Scientist: How does the starting antibody Fv sit on its target, the host cell division inhibitor Icd-like protein from Enterobacterales?

The target sequence is: MSNITTAPQRFTFLFLAVVRANPQAHPHREQITAISEREARSLLAGRFVLVFAGRLPVLGEIHA

The starting design is: VH: QVQLVQSGAEVKKPGSSVKVSCKASGGIFIFLMGLYSWVRQAPGQGLEWMGGIIPGLGKINYAQKFQGRVTITADESTSTAYMELSSLRSEDTAVYYCARQGFIYGMDVWGQGTTVTVSS VL: DIQMTQSPSSVSTSVGDRVTITCRASQDIDDKVAWYQQKPGKAPKLLIYDADTLQSGVPSRFSGSGSGTDFTLTISTLQPEDFATYYCQQTFDFPFTFGGGTKVDIK

Backbone model:
Amino acid sequence: MSNITTAPQRFTFLFLAVVRANPQAHPHREQITAISEREARSLLAGRFVLVFAGRLPVLGEIHA
Amino acid sequence: QVQLVQSGAEVKKPGSSVKVSCKASGGIFIFLMGLYSWVRQAPGQGLEWMGGIIPGLGKINYAQKFQGRVTITADESTSTAYMELSSLRSEDTAVYYCARQGFIYGMDVWGQGTTVTVSS
Amino acid sequence: DIQMTQSPSSVSTSVGDRVTITCRASQDIDDKVAWYQQKPGKAPKLLIYDADTLQSGVPSRFSGSGSGTDFTLTISTLQPEDFATYYCQQTFDFPFTFGGGTKVDIK
């Protein structure tokens, strides 16, 4: 009996962003940690127009 | 619609450097809100992504193969991206393209290409 | 780095045929694949992004499908202007690597 499912890998996503309410604003950085880009965008896209700028894995949280 | 115009063809000797420019039309906001990639194609060969810059963040990514030889920069005041490749070898003979990606996940605007020939 | 394995490397075919080109990614890339057409002496042209979204101005005979690791570009009824080289590209993470290309030639 050995069924241990590890938590999904999370990433810190980086976006170039412009506030939807003010497209004249200078673009800025937005950053969010999520399990997928789809989740990251779902949390930010309501407020911002986004250009993908990178993803970095969150180095594992291992609880021995 | 954004257009990308690149600098002209170059003939270089081995060991030298080349710097290719890519001027974007459409003004500073269009320039800042994009990812500008450099893609090369040797004669008879496929497309090879070299690196790219997001001018609005000043963020640069290089393909590992070119790390240490390629320098990618952007000048906001002229809406121009640059790619400099150093320590040129004959294998660097290729057409060098710049290409822009905005909000969609594809390079929908391409420069005309710059032919760089490296020969002794 | 994410590798994109494109096949076939070439295909000889006739006007009116259905052409299918595949790409396999070395890892799950969700739907982050773009497809390009390139004619000799010209810059590539975007056909499809996000695996199945047709770029504006691209004829409906072009379609894409797939998710995860396996992706397909289909030309349903090949036209004379479709003889070209086709490339896939993953747009999931840097570096944004290309497949090796597929040359579509007249038989």

Colleague: All the structures and binding effects here are computed predictions that experiments would have to confirm. Numbering runs sequentially along each chain, without an antibody scheme.

Heavy-chain L32, M33, I54 and L57 cover a patch around target L16 and P27, and heavy-chain K59 hydrogen-bonds to the backbone of target A53. Heavy-chain F103 rests on target V49 and V51, while heavy-chain Y105 meets target E37, R41 and F52. Light-chain F92, D93, F94 and F96 line the target strand from F52 to R55, and light-chain D30 forms a salt bridge with target R38.

Scientist: What does heavy-chain I60T do in CDR-H2?

Colleague: This candidate ties with the starting design in silico and is not kept. Neither isoleucine nor threonine has a steady contact with the target, although neighbouring heavy-chain K59 stops packing against target A53.

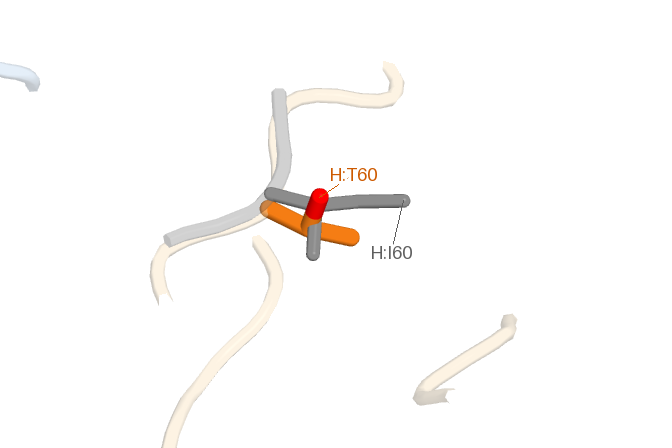
Heavy-chain I60T is shown with the old side chain gray and the new one orange; target residues, blue in close-ups, are too distant to appear here. Here and below, any dashes link polar atoms that lie close in one sampled model; the text follows the consensus of the predictions, so the two can differ.

Scientist: And heavy-chain I54Q, in the same loop?

Colleague: The prediction is about the same, so isoleucine stays. It lies against target L16 and A53, whereas glutamine keeps A53, leaves L16 and hydrogen-bonds to the backbone of target F52. The polar gain may offset the hydrophobic loss.

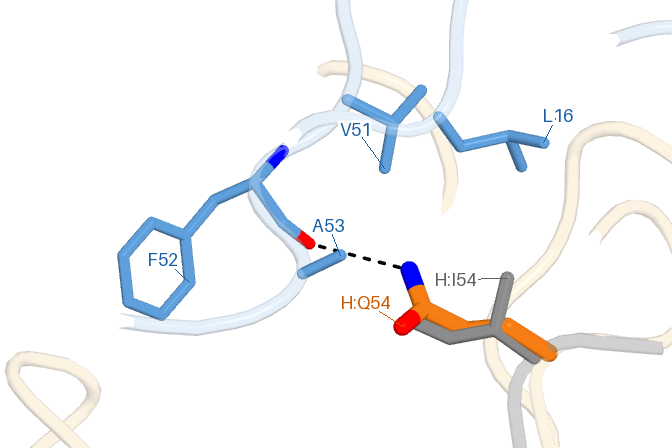
Heavy-chain I54Q is shown with target L16, V51, F52 and A53.

Scientist: How does heavy-chain G102L fare in CDR-H3?

Colleague: It underperforms the starting design in silico and is dropped. Both residues only graze target V51, but light-chain D30 loses its salt bridge to target R38, and light-chain F94 loses contact with target G54. Glycine may permit a loop shape that leucine disfavours, with effects elsewhere in the interface.

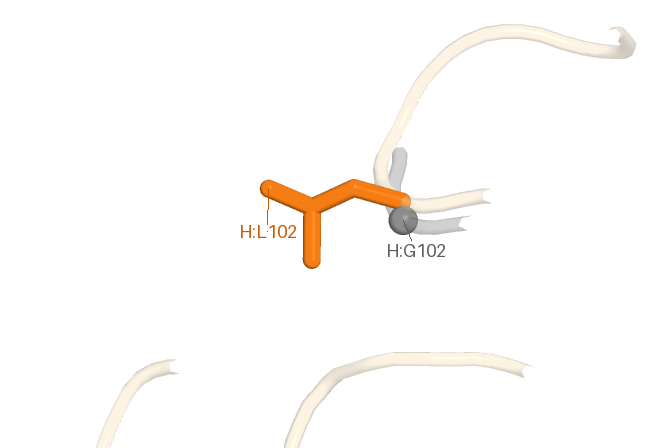
Heavy-chain G102L is shown with no target residue near enough to draw.

Scientist: What about heavy-chain K59L in CDR-H2?

Colleague: It comes out level in silico, and lysine remains. Leucine still touches target A53 but gives up the hydrogen bond to its backbone and the packing against target L14. The contacts do not explain why those losses cost so little.

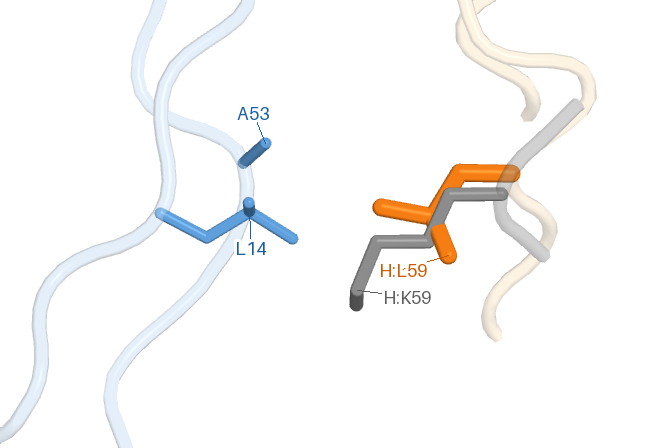
Heavy-chain K59L appears beside target L14 and A53.

Scientist: What happens with heavy-chain F29S in CDR-H1?

Colleague: This candidate outperforms the start in silico and becomes the best design so far. Phenylalanine only brushes target P23 and A25, and serine only brushes target Q24. Elsewhere, heavy-chain M33 gains packing against target V49, the heavy-chain F103 backbone hydrogen-bonds to target R41, and light-chain K32 meets target E37. Light-chain D30 and F94 lose their contacts with target R38 and G54, respectively. Removing a bulky, little-used ring may let the binder settle differently.

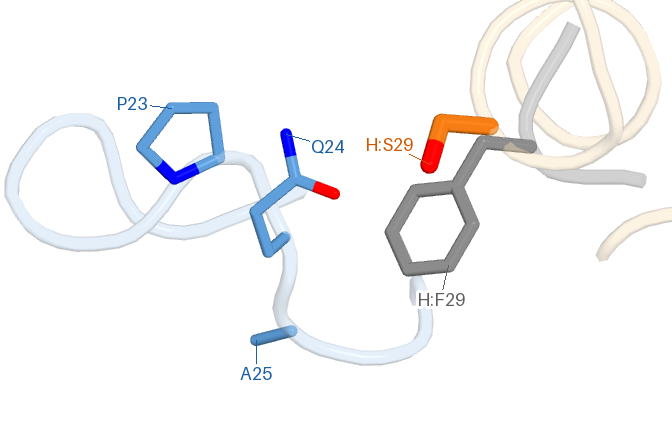
Heavy-chain F29S is shown with target P23, Q24 and A25.

Scientist: With that serine in place, what does heavy-chain L57P do in CDR-H2?

Colleague: It underperforms the best design so far by a large margin in silico and is discarded. Leucine lies against target L16 and R29. The proline candidate cannot be placed reliably, so its contacts are unknown. Proline restricts the backbone and lacks an amide hydrogen, which could distort the loop.

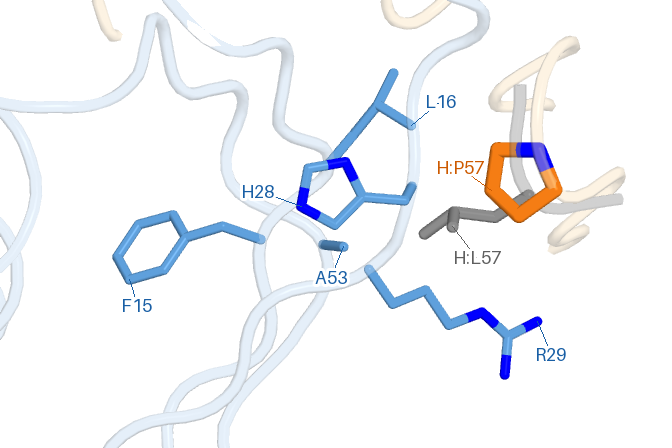
Heavy-chain L57P is shown with target F15, L16, H28, R29 and A53.

Scientist: And heavy-chain Q101V in CDR-H3?

Colleague: There is little computed difference, so glutamine stays. Either residue just skims target V51. Heavy-chain M33 gains target L50, and light-chain K32 trades packing for a salt bridge with target E37. Meanwhile, heavy-chain F103 loses its backbone bond to target R41, and heavy-chain Y105 leaves target F52. These shifts may cancel out.

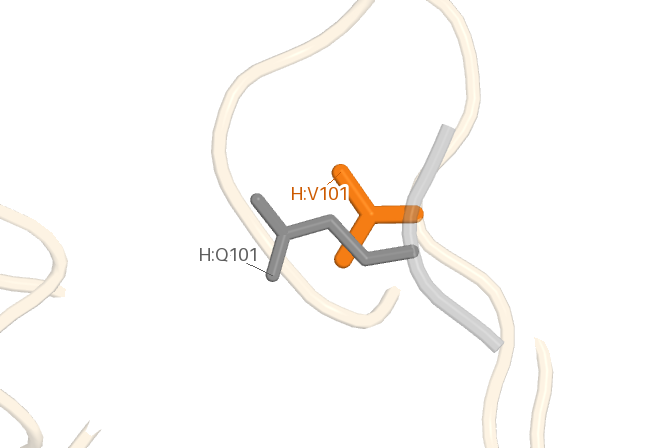
Heavy-chain Q101V appears with no target residue in drawing range.

Scientist: How does heavy-chain L32Y compare, in CDR-H1?

Colleague: In silico it underperforms, and leucine is retained. Both side chains sit against target H26 and P27, so the contacts offer no clear explanation. The larger, more rigid tyrosine may fit this target loop less comfortably.

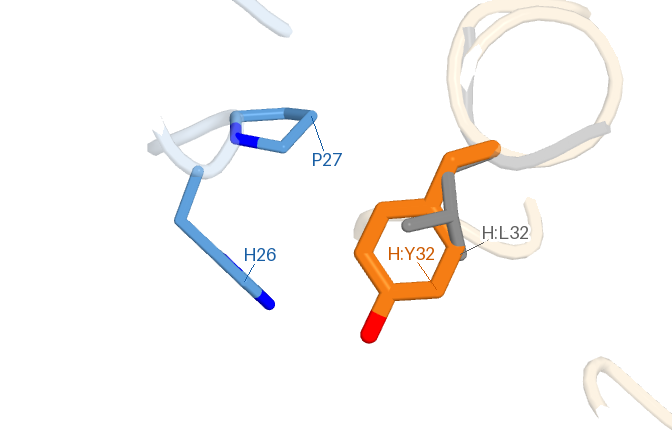
Heavy-chain L32Y appears beside target H26 and P27.

Scientist: What comes of heavy-chain F103T in CDR-H3?

Colleague: The swap outperforms the best design so far in silico and is carried forward. At this stage, phenylalanine's steady contact is a hydrogen bond from its backbone to target R41. Threonine keeps that and adds side-chain hydrogen bonds to target R41 and the backbone of target L50. A hydroxyl can both donate and accept, which plausibly suits these polar partners better than a ring does.

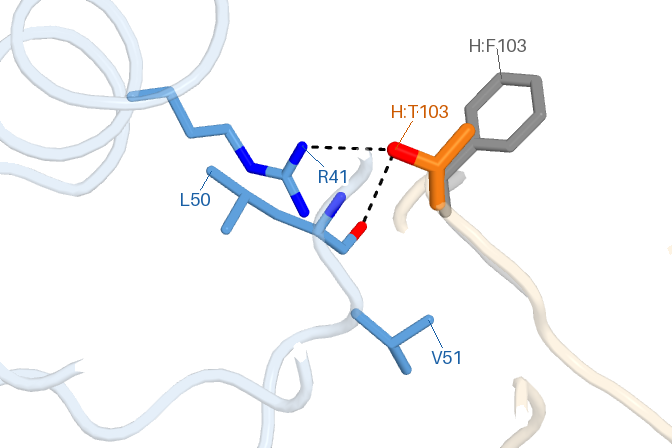
Heavy-chain F103T is shown with target R41, L50 and V51.

Scientist: What about light-chain F94W in CDR-L3?

Colleague: It is a draw in silico, so phenylalanine stays. Phenylalanine rests on target F52, while tryptophan rests on target A53 and hydrogen-bonds to its backbone. Heavy-chain K59 loses its own bond to that backbone, along with its contact with target L14, so the swap seems to exchange one partner for another.

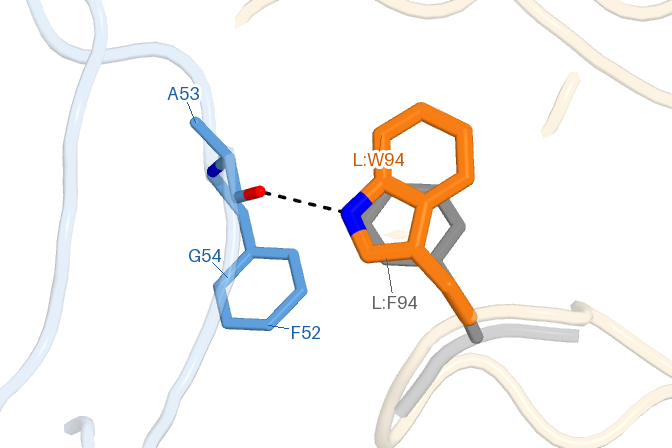
Light-chain F94W is shown with target F52, A53 and G54.

Scientist: Back in CDR-H2, how does heavy-chain L57N do?

Colleague: This candidate underperforms in silico and is set aside. Asparagine keeps leucine's contact with target L16 but loses target R29, and heavy-chain K59 comes away from target L14. Together with the proline result, this suggests that leucine's reach and nonpolar surface suit these target strands.

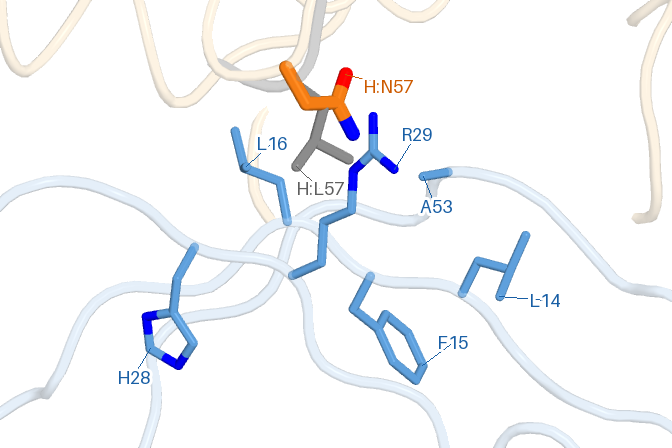
Heavy-chain L57N appears with target L14, F15, L16, H28, R29 and A53.

Scientist: And heavy-chain Y105N in CDR-H3?

Colleague: Asparagine outperforms tyrosine in silico, giving a new best design so far. Tyrosine packs against target E37, R41 and F52 and hydrogen-bonds to R41. Asparagine simply hydrogen-bonds to target E37. A compact amide may fit beside this charged helix more easily, though the contacts alone do not account for the gain.

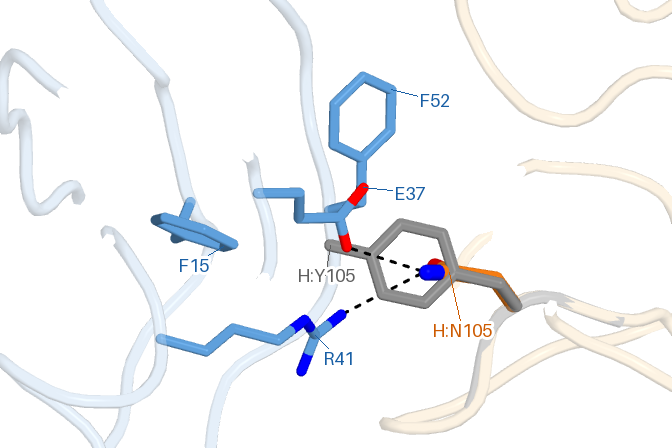
Heavy-chain Y105N is shown with target F15, E37, R41 and F52.

Scientist: What does heavy-chain T103S do in that loop?

Colleague: It roughly matches the best design so far in silico, and threonine is kept. Serine preserves the backbone hydrogen bond to target R41 but lacks threonine's side-chain bonds to target R41 and L50. That tempers the earlier explanation: being small and polar may matter more here than making those particular bonds.

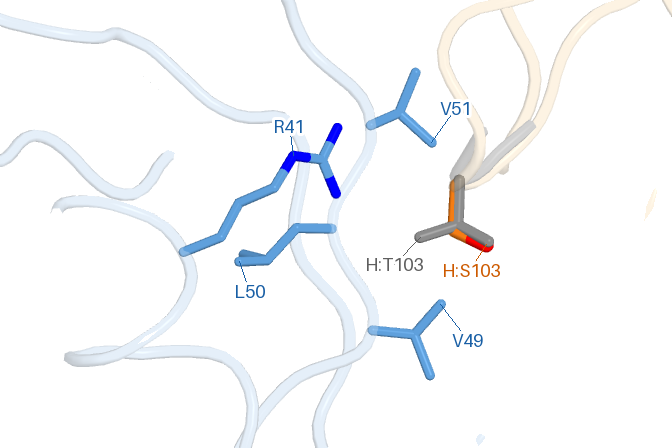
Heavy-chain T103S is shown with target R41, V49, L50 and V51.

Scientist: How about heavy-chain Q101M, also in CDR-H3?

Colleague: The computed result hardly moves, so the swap is not adopted. Methionine, like glutamine, scarcely reaches target V51. Heavy-chain T103 loses its side-chain bonds to target R41 and L50, again suggesting that they are dispensable.

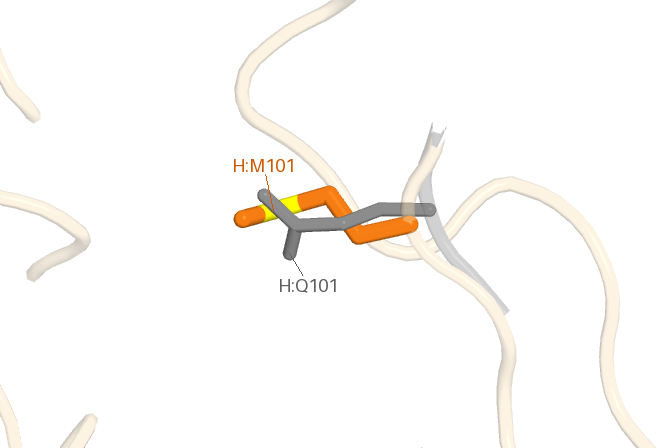
Heavy-chain Q101M is shown with no target residue close enough to include.

Scientist: And light-chain T91L in CDR-L3?

Colleague: It performs on a par in silico, and threonine remains. Both residues make only glancing contact with target F52, so the added hydrophobic bulk appears to go unused.

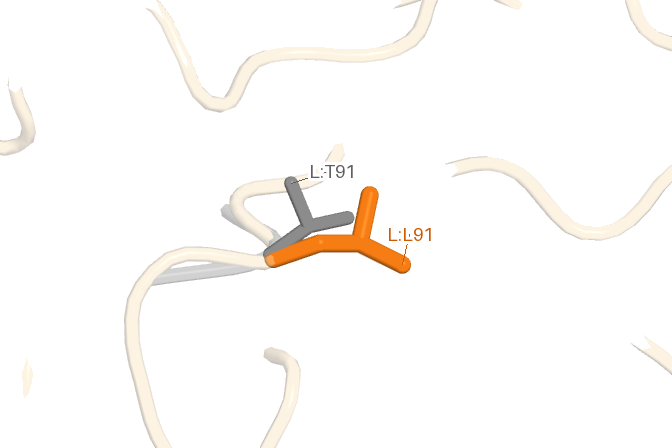
Light-chain T91L appears with no target residue near enough to draw.

Scientist: Which design comes out best overall?

Colleague: The one carrying heavy-chain F29S, F103T and Y105N, which far outperforms the start in silico and has a confidently predicted interface. Its sequence is: VH: QVQLVQSGAEVKKPGSSVKVSCKASGGISIFLMGLYSWVRQAPGQGLEWMGGIIPGLGKINYAQKFQGRVTITADESTSTAYMELSSLRSEDTAVYYCARQGTINGMDVWGQGTTVTVSS VL: DIQMTQSPSSVSTSVGDRVTITCRASQDIDDKVAWYQQKPGKAPKLLIYDADTLQSGVPSRFSGSGSGTDFTLTISTLQPEDFATYYCQQTFDFPFTFGGGTKVDIK

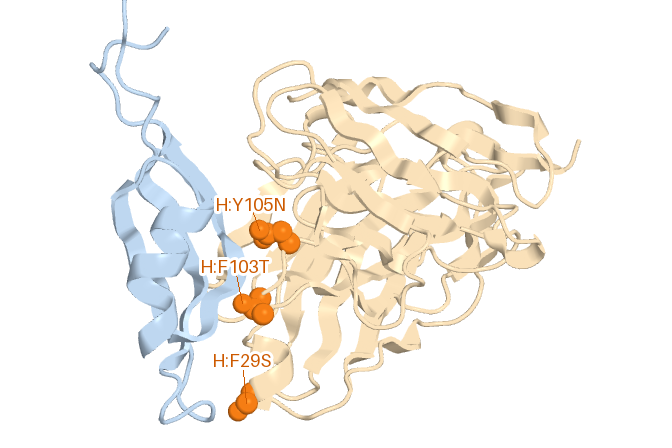
The whole final complex shows the target in pale blue, the binder in pale orange and the side chains that differ from the start as orange spheres.

Scientist: So what does this target want from a binder?

Colleague: The predictions favor nonpolar side chains at heavy-chain L32, M33, I54 and L57 over the target's L16 and P27 patch, although glutamine is tolerated at position 54. In the final model, light-chain F92, F94 and F96 supply aromatic packing along the target strand from F52 to R55, and heavy-chain K59 bonds to that strand's backbone. Light-chain D31 and K32 pair with the opposite charges of target R38 and E37. Several of these positions are never varied, so their roles rest on modelled contacts alone.

Small polar residues are favored at heavy-chain 29, 103 and 105, which end up hydrogen-bonding to target Q24, R41 and E37, respectively. The predictions argue against the original aromatic rings at those positions, and against tyrosine at heavy-chain 32, leucine in place of heavy-chain G102, and asparagine or especially proline at heavy-chain 57.